# A nanobody against a Sporomusaceae tetratricopeptide repeat protein

The target was a tetratricopeptide repeat-containing protein from Sporomusaceae. Its site was a mostly helical surface, with aromatic and methionine side chains lying among acidic and basic ones.

Target sequence: MLTQEEYQQWIADVRENHFPLSEIIVADMNNWRHRSILARALFRVRKYAPAIELFKSIIDVEVNTEEKDCFTLSEVEDKVWCLTELAMCLWKVTRKRKEALSYCREALLFIDRYPNQFNFMDKCEVWSEIQDFIFFTSKKKIRKGKK

Starting nanobody (VHH, 126 residues): QVQLQESGGGLVQAGGSLRLSCAASGGTSSIKNMAWFRQAPGKAREFAAGITLRYGIIDYEDSVKGRFTISRDNAKNTMYLQMNSLKPEDTAVYYCAANPRFSFFLIENEDEVDYWGKGTQVTVSS

Predicted complex (target, then binder):
Amino acid sequence: MLTQEEYQQWIADVRENHFPLSEIIVADMNNWRHRSILARALFRVRKYAPAIELFKSIIDVEVNTEEKDCFTLSEVEDKVWCLTELAMCLWKVTRKRKEALSYCREALLFIDRYPNQFNFMDKCEVWSEIQDFIFFTSKKKIRKGKK
Amino acid sequence: QVQLQESGGGLVQAGGSLRLSCAASGGTSSIKNMAWFRQAPGKAREFAAGITLRYGIIDYEDSVKGRFTISRDNAKNTMYLQMNSLKPEDTAVYYCAANPRFSFFLIENEDEVDYWGKGTQVTVSS
């Protein structure tokens, strides 16, 4: 169970790694849009386990497609990035490709279901990241006997 | 085929500075990550600094933090390593490294490198 104490520590961890993060936009751990911003920041400072915990707390939230809010990403865009980055974090930590790809597939289904909810450049970026992930994780690694 | 060429190495007094350059050519649009590795005499080649190109994720090996700064000039397809407050322990061959793999994951070790430069010698005298 996520505690306020853990959540505040994760905000501190991001800032100690010099990632620019306003505390206001992540302050409310009960708001999934705040959790998504923190999870993505944690991923970028390579704190994968906390990022996974936050991403998993988000992926079942129902999106609202009819209401504008103050966030840069729409709720659909936000959830699609959460699924995509969760897949990457899980693969990085566990190497379980099949599980990671299930989240990529879900992200692609969201893109297809809500085609008008994406900024065009964001849509292209997500597709490119998923395609690269599929490609570079689908082949046998050159390294022998490692991980 | 991607090719990497280092320059800027040389002899410098302790406390001095050097700036290394790595010029990339041949299919450079596929490069996602670049890094500097170094190999001191009699030691294994080790990570010194790395950068992801799309999202700008940067990290340094602990012994160079605060003294070394990695940067990139996209227009020239060139990566730089600014090395300040140099110590005799920084004496090594410095290698440019690159791969085309992931926008979010730094190169962390040798077996993740797909393209190597030939290296440039840095010698720090006391």

Numbering is sequential along each chain and follows no antibody scheme. Residues belong to the binder unless marked as the target's. All structures and binding outcomes here were computed, and none was measured.

In the starting design, CDR3 laid F102, F104 and F105 over a hydrophobic patch that included target F43, M88, W91 and F136. K32 in CDR1 and R54 in CDR2 paired with acidic target residues, while D59 in CDR2 and E108 in CDR3 paired with basic ones. Each variant was made from, and compared with, the best design up to that point, called the parent.

## CDR3 and the neighboring CDR2 contacts

With R54F+P100F+F104N, the binder was predicted to hold the target far less avidly. In the parent, R54 formed a salt bridge with target E125, P100 rested on target F136, and F104 lay against target F43, E85, M88 and E129. The variant had no reliable pose. Losing a charge pair and a packed ring together may have been responsible, but the individual effects could not be separated.

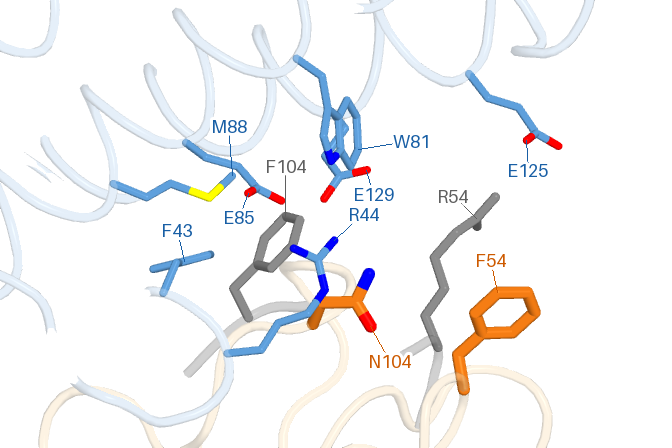
F104N and R54F near target F43, E85, M88, E125 and E129, with old side chains in gray, new ones in orange and target residues in blue. In every panel, a dashed line is a polar contact in that particular model; some don't hold up in repeat predictions, and the text doesn't count them.

When E108L+D111G+E112L was modeled, the complex was greatly destabilized and its geometry became uncertain. Of these CDR3 carboxylates, only E108 had made lasting contact, through salt bridges to target R46 and K92. Leucine cannot pair with those charges, which made E108L the likeliest cause.

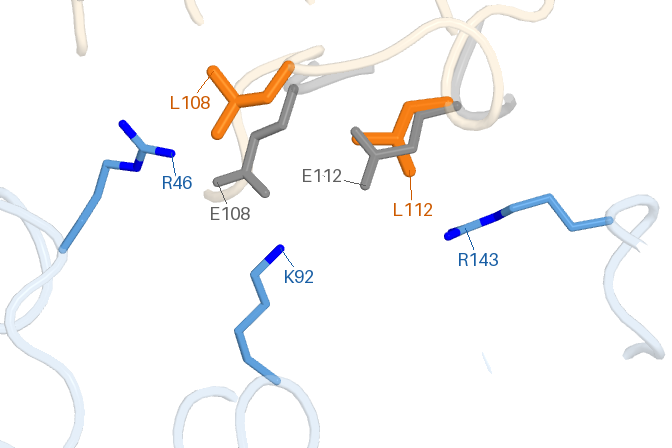
E108L and E112L laid onto the parent's pose, with target R46, K92 and R143.

For R101H+F104L, the prediction was weaker binding than the parent's. H101 still leaned on target F136, but L104 met target W81 in place of the phenylalanine's partners. The binder shifted, gaining hydrogen bonds to target Y48 and K92 while losing packing elsewhere, including that of F102 on target W91. The gains apparently did not cover the losses.

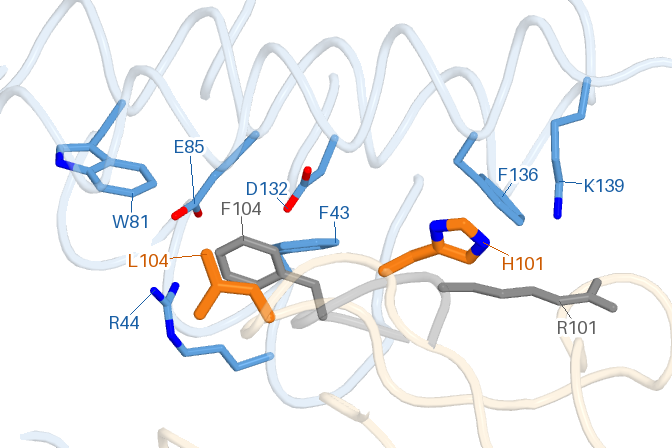
F104L and R101H among target F43, W81, E85 and F136.

Once the binder acquired I57L+D59A+F105T, the complex was expected to be much less stable. I57 had touched target R44, D59 had paired with target R46, and F105 had nestled among target F43, Y48, M88, W91 and K92. No dependable pose emerged. Threonine was probably too small for that hydrophobic surface, and alanine's lack of charge may have added to the cost.

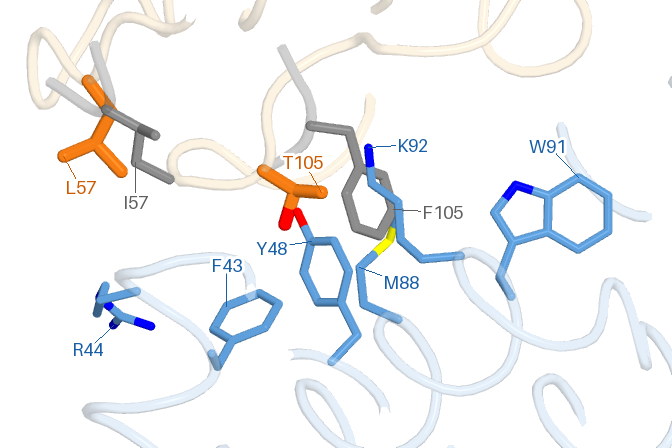
F105T and I57L with target F43, R44, Y48, M88, W91 and K92.

As far as predicted binding went, I57V+P100Y+D111S was detrimental. V57 kept the contact with target R44, Y100 kept that with target F136, and S111 grazed target R143, whereas the aspartate had had no steady partner. These small differences did not explain the decline.

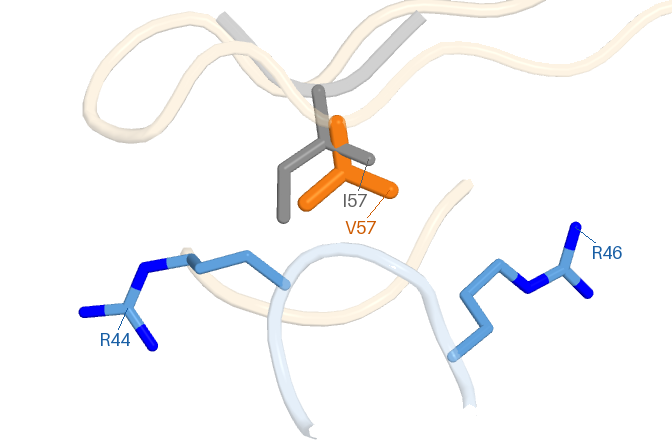
I57V beside target R44 and R46.

## Contacts with the target's charged flanks

With E108W alone, the binder was expected to bind much less tightly, and it could not be placed with confidence. A bulky, neutral indole replaced the carboxylate that had bridged target R46 and K92. This isolated replacement supported the idea that the basic flank favored an acid at position 108.

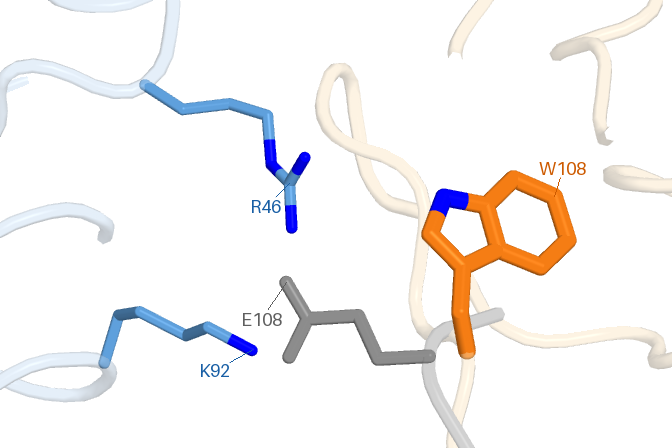
E108W superimposed on the parent's pose, beside target R46 and K92.

Modeling Y55F+L106F+D111Y strongly destabilized the complex, leaving no trustworthy pose. Phenylalanine at 55 lacked the hydroxyl with which tyrosine could hydrogen-bond to target E125 and E129. L106, which had lain against target R46, became bulkier, while D111 had no regular contact to lose. Either of the first two replacements could plausibly have done the damage.

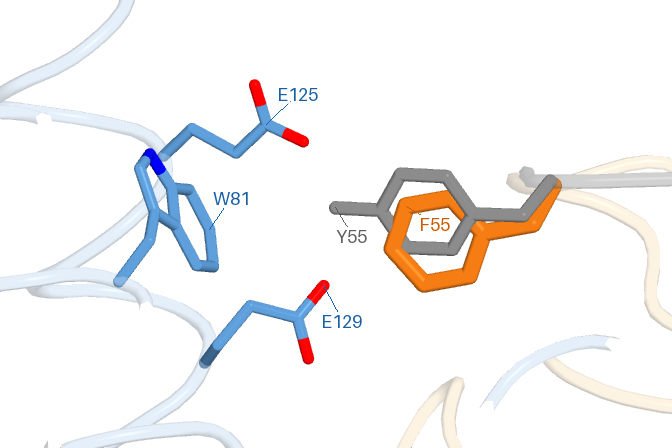
Y55F laid onto the parent's pose, near target W81, E125 and E129.

For Y55R+N109S, computed binding was weakened relative to the parent. R55 exchanged the tyrosine's hydrogen bonds for a salt bridge to target E125, and position 109, previously unengaged, gained a hydrogen bond to target R95. However, the binder moved: F104 picked up target R44 and W81, while F102 left target W91 and T137. Attractive new contacts seemed to come at the expense of existing packing.

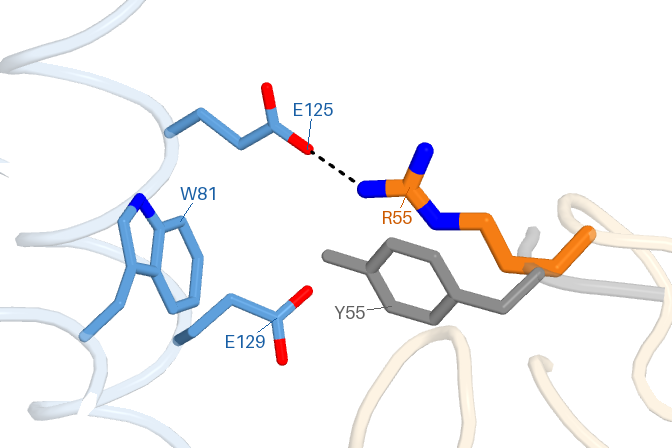
Y55R with target W81, E125 and E129.

Given L106V alone, the complex was predicted to be far less stable, and no clear binding mode remained. The leucine had packed against target R46. Valine is shorter and branches next to the backbone, so it may have fallen short of the arginine or altered the shape of CDR3.

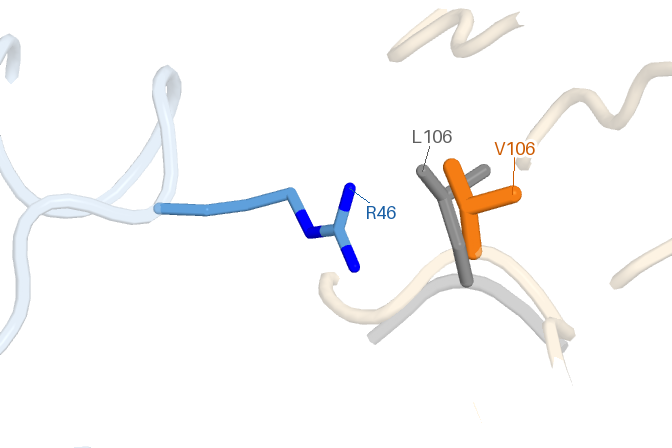
L106V overlaid on the parent's pose, next to target R46.

## The CDR3 aromatic stretch and its surroundings

For modeled binding, P100N was beneficial, and this variant became the parent. Proline had rested against target F136, whereas asparagine only brushed it, so that contact did not explain the gain. Releasing proline's backbone constraint may have helped the loop settle, although the earlier variants carrying aromatic residues here, alongside other replacements, had shown no benefit.

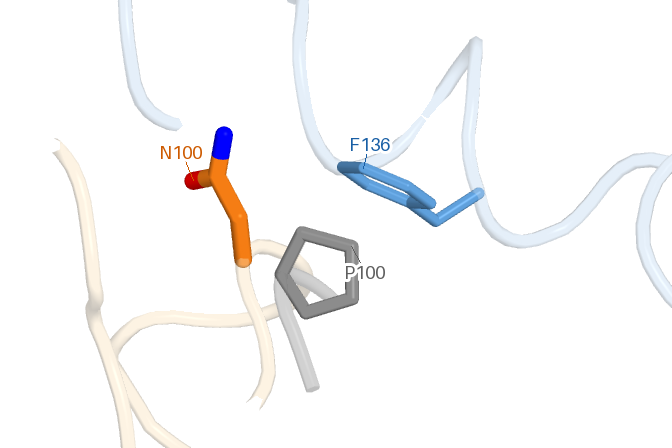
P100N beside target F136.

With Y55R+I58T+F102Y, the binder was predicted to grip the target far more weakly. In the parent, Y55 hydrogen-bonded to target E125 and E129, I58 had no consistent partner, and F102 sat among target W91, F133, F136 and T137. The variant's placement was uncertain. A hydroxyl may have suited that largely nonpolar setting poorly, and the CDR2 hydrogen bonds may also have been missed.

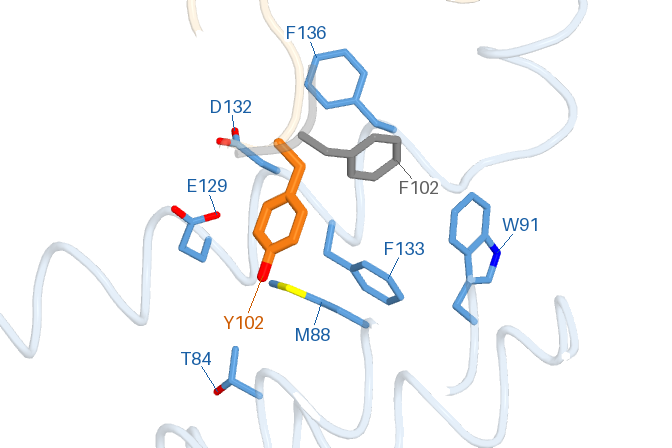
F102Y laid onto the parent's pose, among target M88, W91, F133 and F136.

When F104R was modeled by itself, the complex was severely destabilized, with no credible pose. A long, positively charged side chain replaced the ring that had covered target F43 and M88. Although target E85 and E129 were close, so was target R44, and repulsion may have compounded the lost packing.

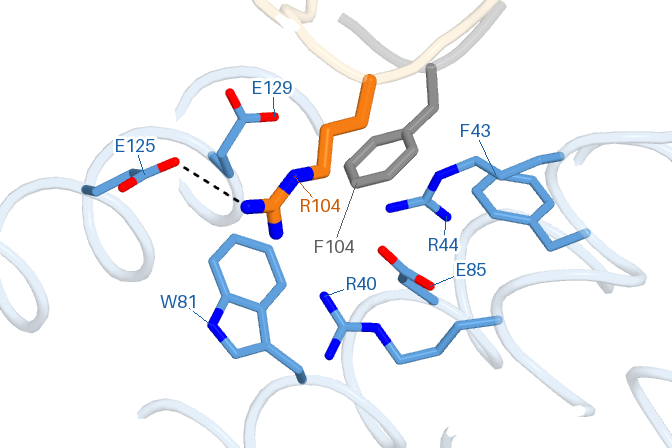
F104R with target R40, F43, R44, E85 and E129.

For F104L+E108R+D111S, the prediction was much weaker binding, without a settled pose. F104L removed the ring from target F43 and M88, E108R put a positive charge where glutamate had paired with target R46 and K92, and D111S changed an unengaged residue. The charge reversal was a strong suspect, given the result of E108W.

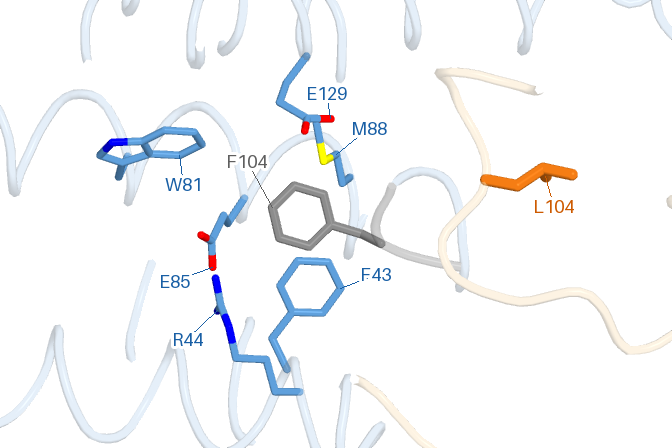
F104L superimposed on the parent's pose, with target F43, E85, M88 and E129.

## The CDR1 and CDR2 side

Once the binder carried Y55P+D59Q+L106M, the computed complex was far less stable. P55 gave up the hydrogen bonds to target E125 and E129 and merely skimmed target F19. Q59 touched target R46 without the former salt bridge, and M106 traded packing on that arginine for a backbone hydrogen bond to target K92. As the binder shifted, K32 and R54 lost their salt bridges to target D132 and E125, suggesting that much of the polar anchoring had come undone.

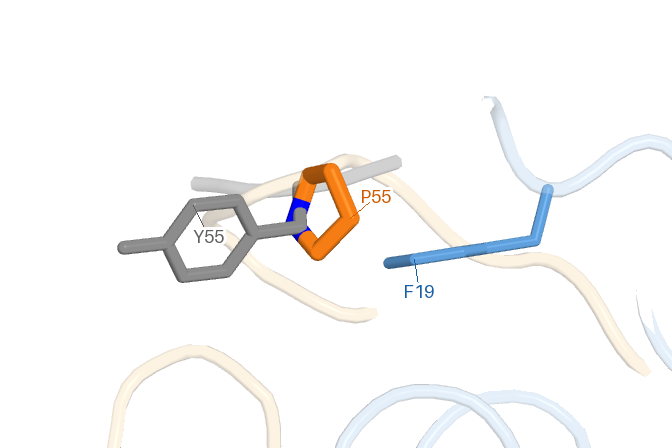
Y55P near target F19, with the parent laid onto the new pose.

In terms of predicted affinity, K32R+T52N+D111G was highly detrimental, and the binder's position was left unresolved. Only K32 had held a steady contact, its salt bridge to target D132. Arginine preserves that charge, so the contacts offered no clear explanation.

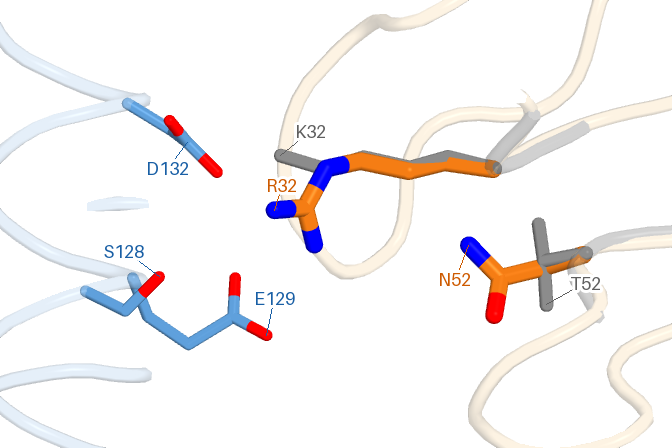
K32R and T52N overlaid on the parent's pose, with target S128, E129 and D132.

## The center of the site

With F104Y+F105W, the binder was expected to bind far less avidly. The parent's adjacent phenylalanines shared target F43 and M88, with F105 also reaching target Y48, W91 and K92. No convincing pose was found for the larger pair. Crowding was a reasonable guess, though neither replacement was tested alone.

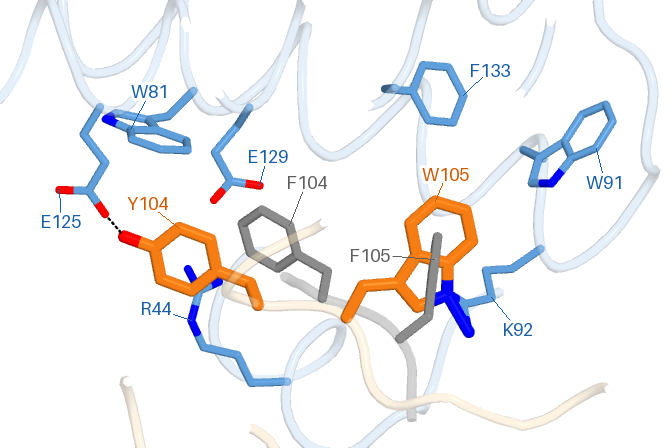
F104Y and F105W with target R44, W81, W91, K92 and E129.

When R101V+F104D was modeled, the complex was greatly stabilized, and both replacements passed into the parent. R101 had leaned on target F136. V101 kept that contact, packed against target F133 and formed a backbone-to-backbone hydrogen bond with it. D104 abandoned the phenylalanine's partners for a salt bridge to target R44.

The binder also shifted. F102 moved onto target F43, W81, T84, E85, M88 and E129, largely the surface F104 had vacated. K32 gained a salt bridge to target E129, while Y55 lost its hydrogen bonds and lay against target F19. The loss of one ring was probably tolerated because another took its place, but neither replacement could be credited alone.

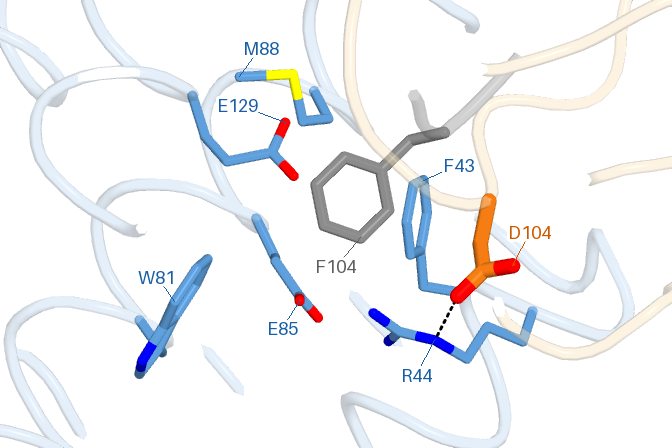
F104D with target F43, R44, W81, E85, M88 and E129.

For Y55R+I58T+F102Y, repeated on this parent, predicted binding improved, and all three replacements were kept. Y102 retained most of the phenylalanine's packing and added a hydrogen bond to target E85. R55 stayed against target F19, despite the nearby positive charge of target R44, and T58, like the isoleucine, scarcely reached target R46. The same set had been highly detrimental in the earlier model. The new pose offered a likely reason: residue 102 now had an acceptor for its hydroxyl, and Y55 no longer had hydrogen bonds to lose.

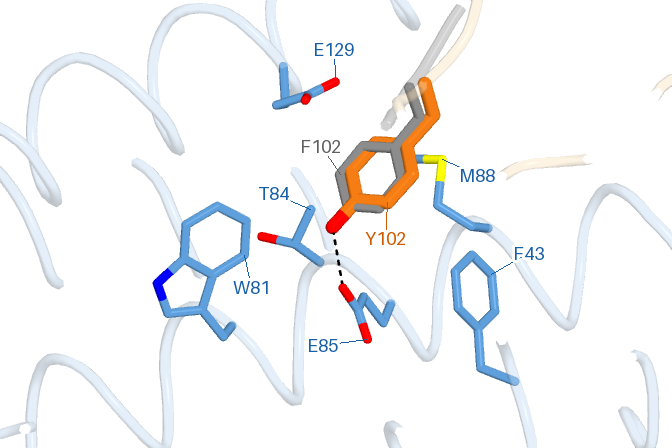
F102Y among target F43, W81, T84, E85, M88 and E129.

## The whole interface

The best design overall was Y55R+I58T+P100N+R101V+F102Y+F104D. It was predicted to bind far better than the starting nanobody, and its interface was modeled with confidence.

Final sequence: QVQLQESGGGLVQAGGSLRLSCAASGGTSSIKNMAWFRQAPGKAREFAAGITLRRGITDYEDSVKGRFTISRDNAKNTMYLQMNSLKPEDTAVYYCAANNVYSDFLIENEDEVDYWGKGTQVTVSS

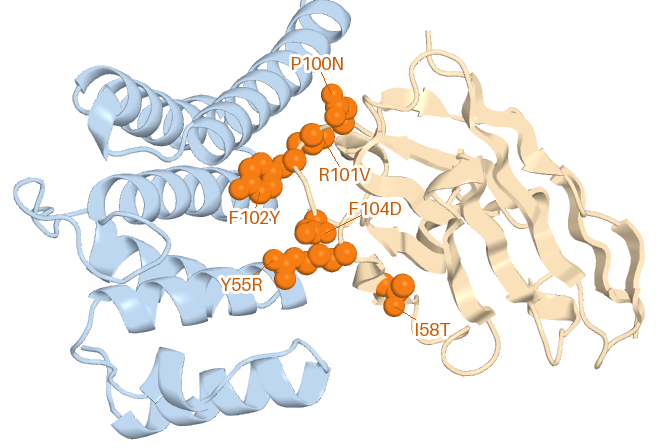
The whole final complex, with the target in pale blue, the binder in pale orange and side chains that differ from the start as orange spheres.

## What the target wanted from a binder

The predictions favored an aromatic core supplied by CDR3. F105 covered target F43, Y48, M88 and W91, while tyrosine at 102 combined packing with a hydrogen bond to target E85. Beside them, V101 lay against target F133 and F136, S103 hydrogen-bonded to target E129, and L106 rested on target R46. Asparagine was preferred to proline at 100.

Around that core, the models favored complementary charges. K32 and R54 faced the acidic flank of target E125, E129 and D132. Acids at 59, 104 and 108 met the basic flank of target R44, R46 and K92. In the final pose, D111 and E112 also paired with target R95, and D114 with target K139.

The predictions argued against removing the acid at 108, shortening L106 to valine or placing arginine at 104. Variants that resized F105 or neutralized D59 also fared badly, though always with other replacements present. Preferences at 55, 102 and 104 appeared to depend on how CDR3 sat, so replacements rejected in one pose were worth revisiting once the pose had changed.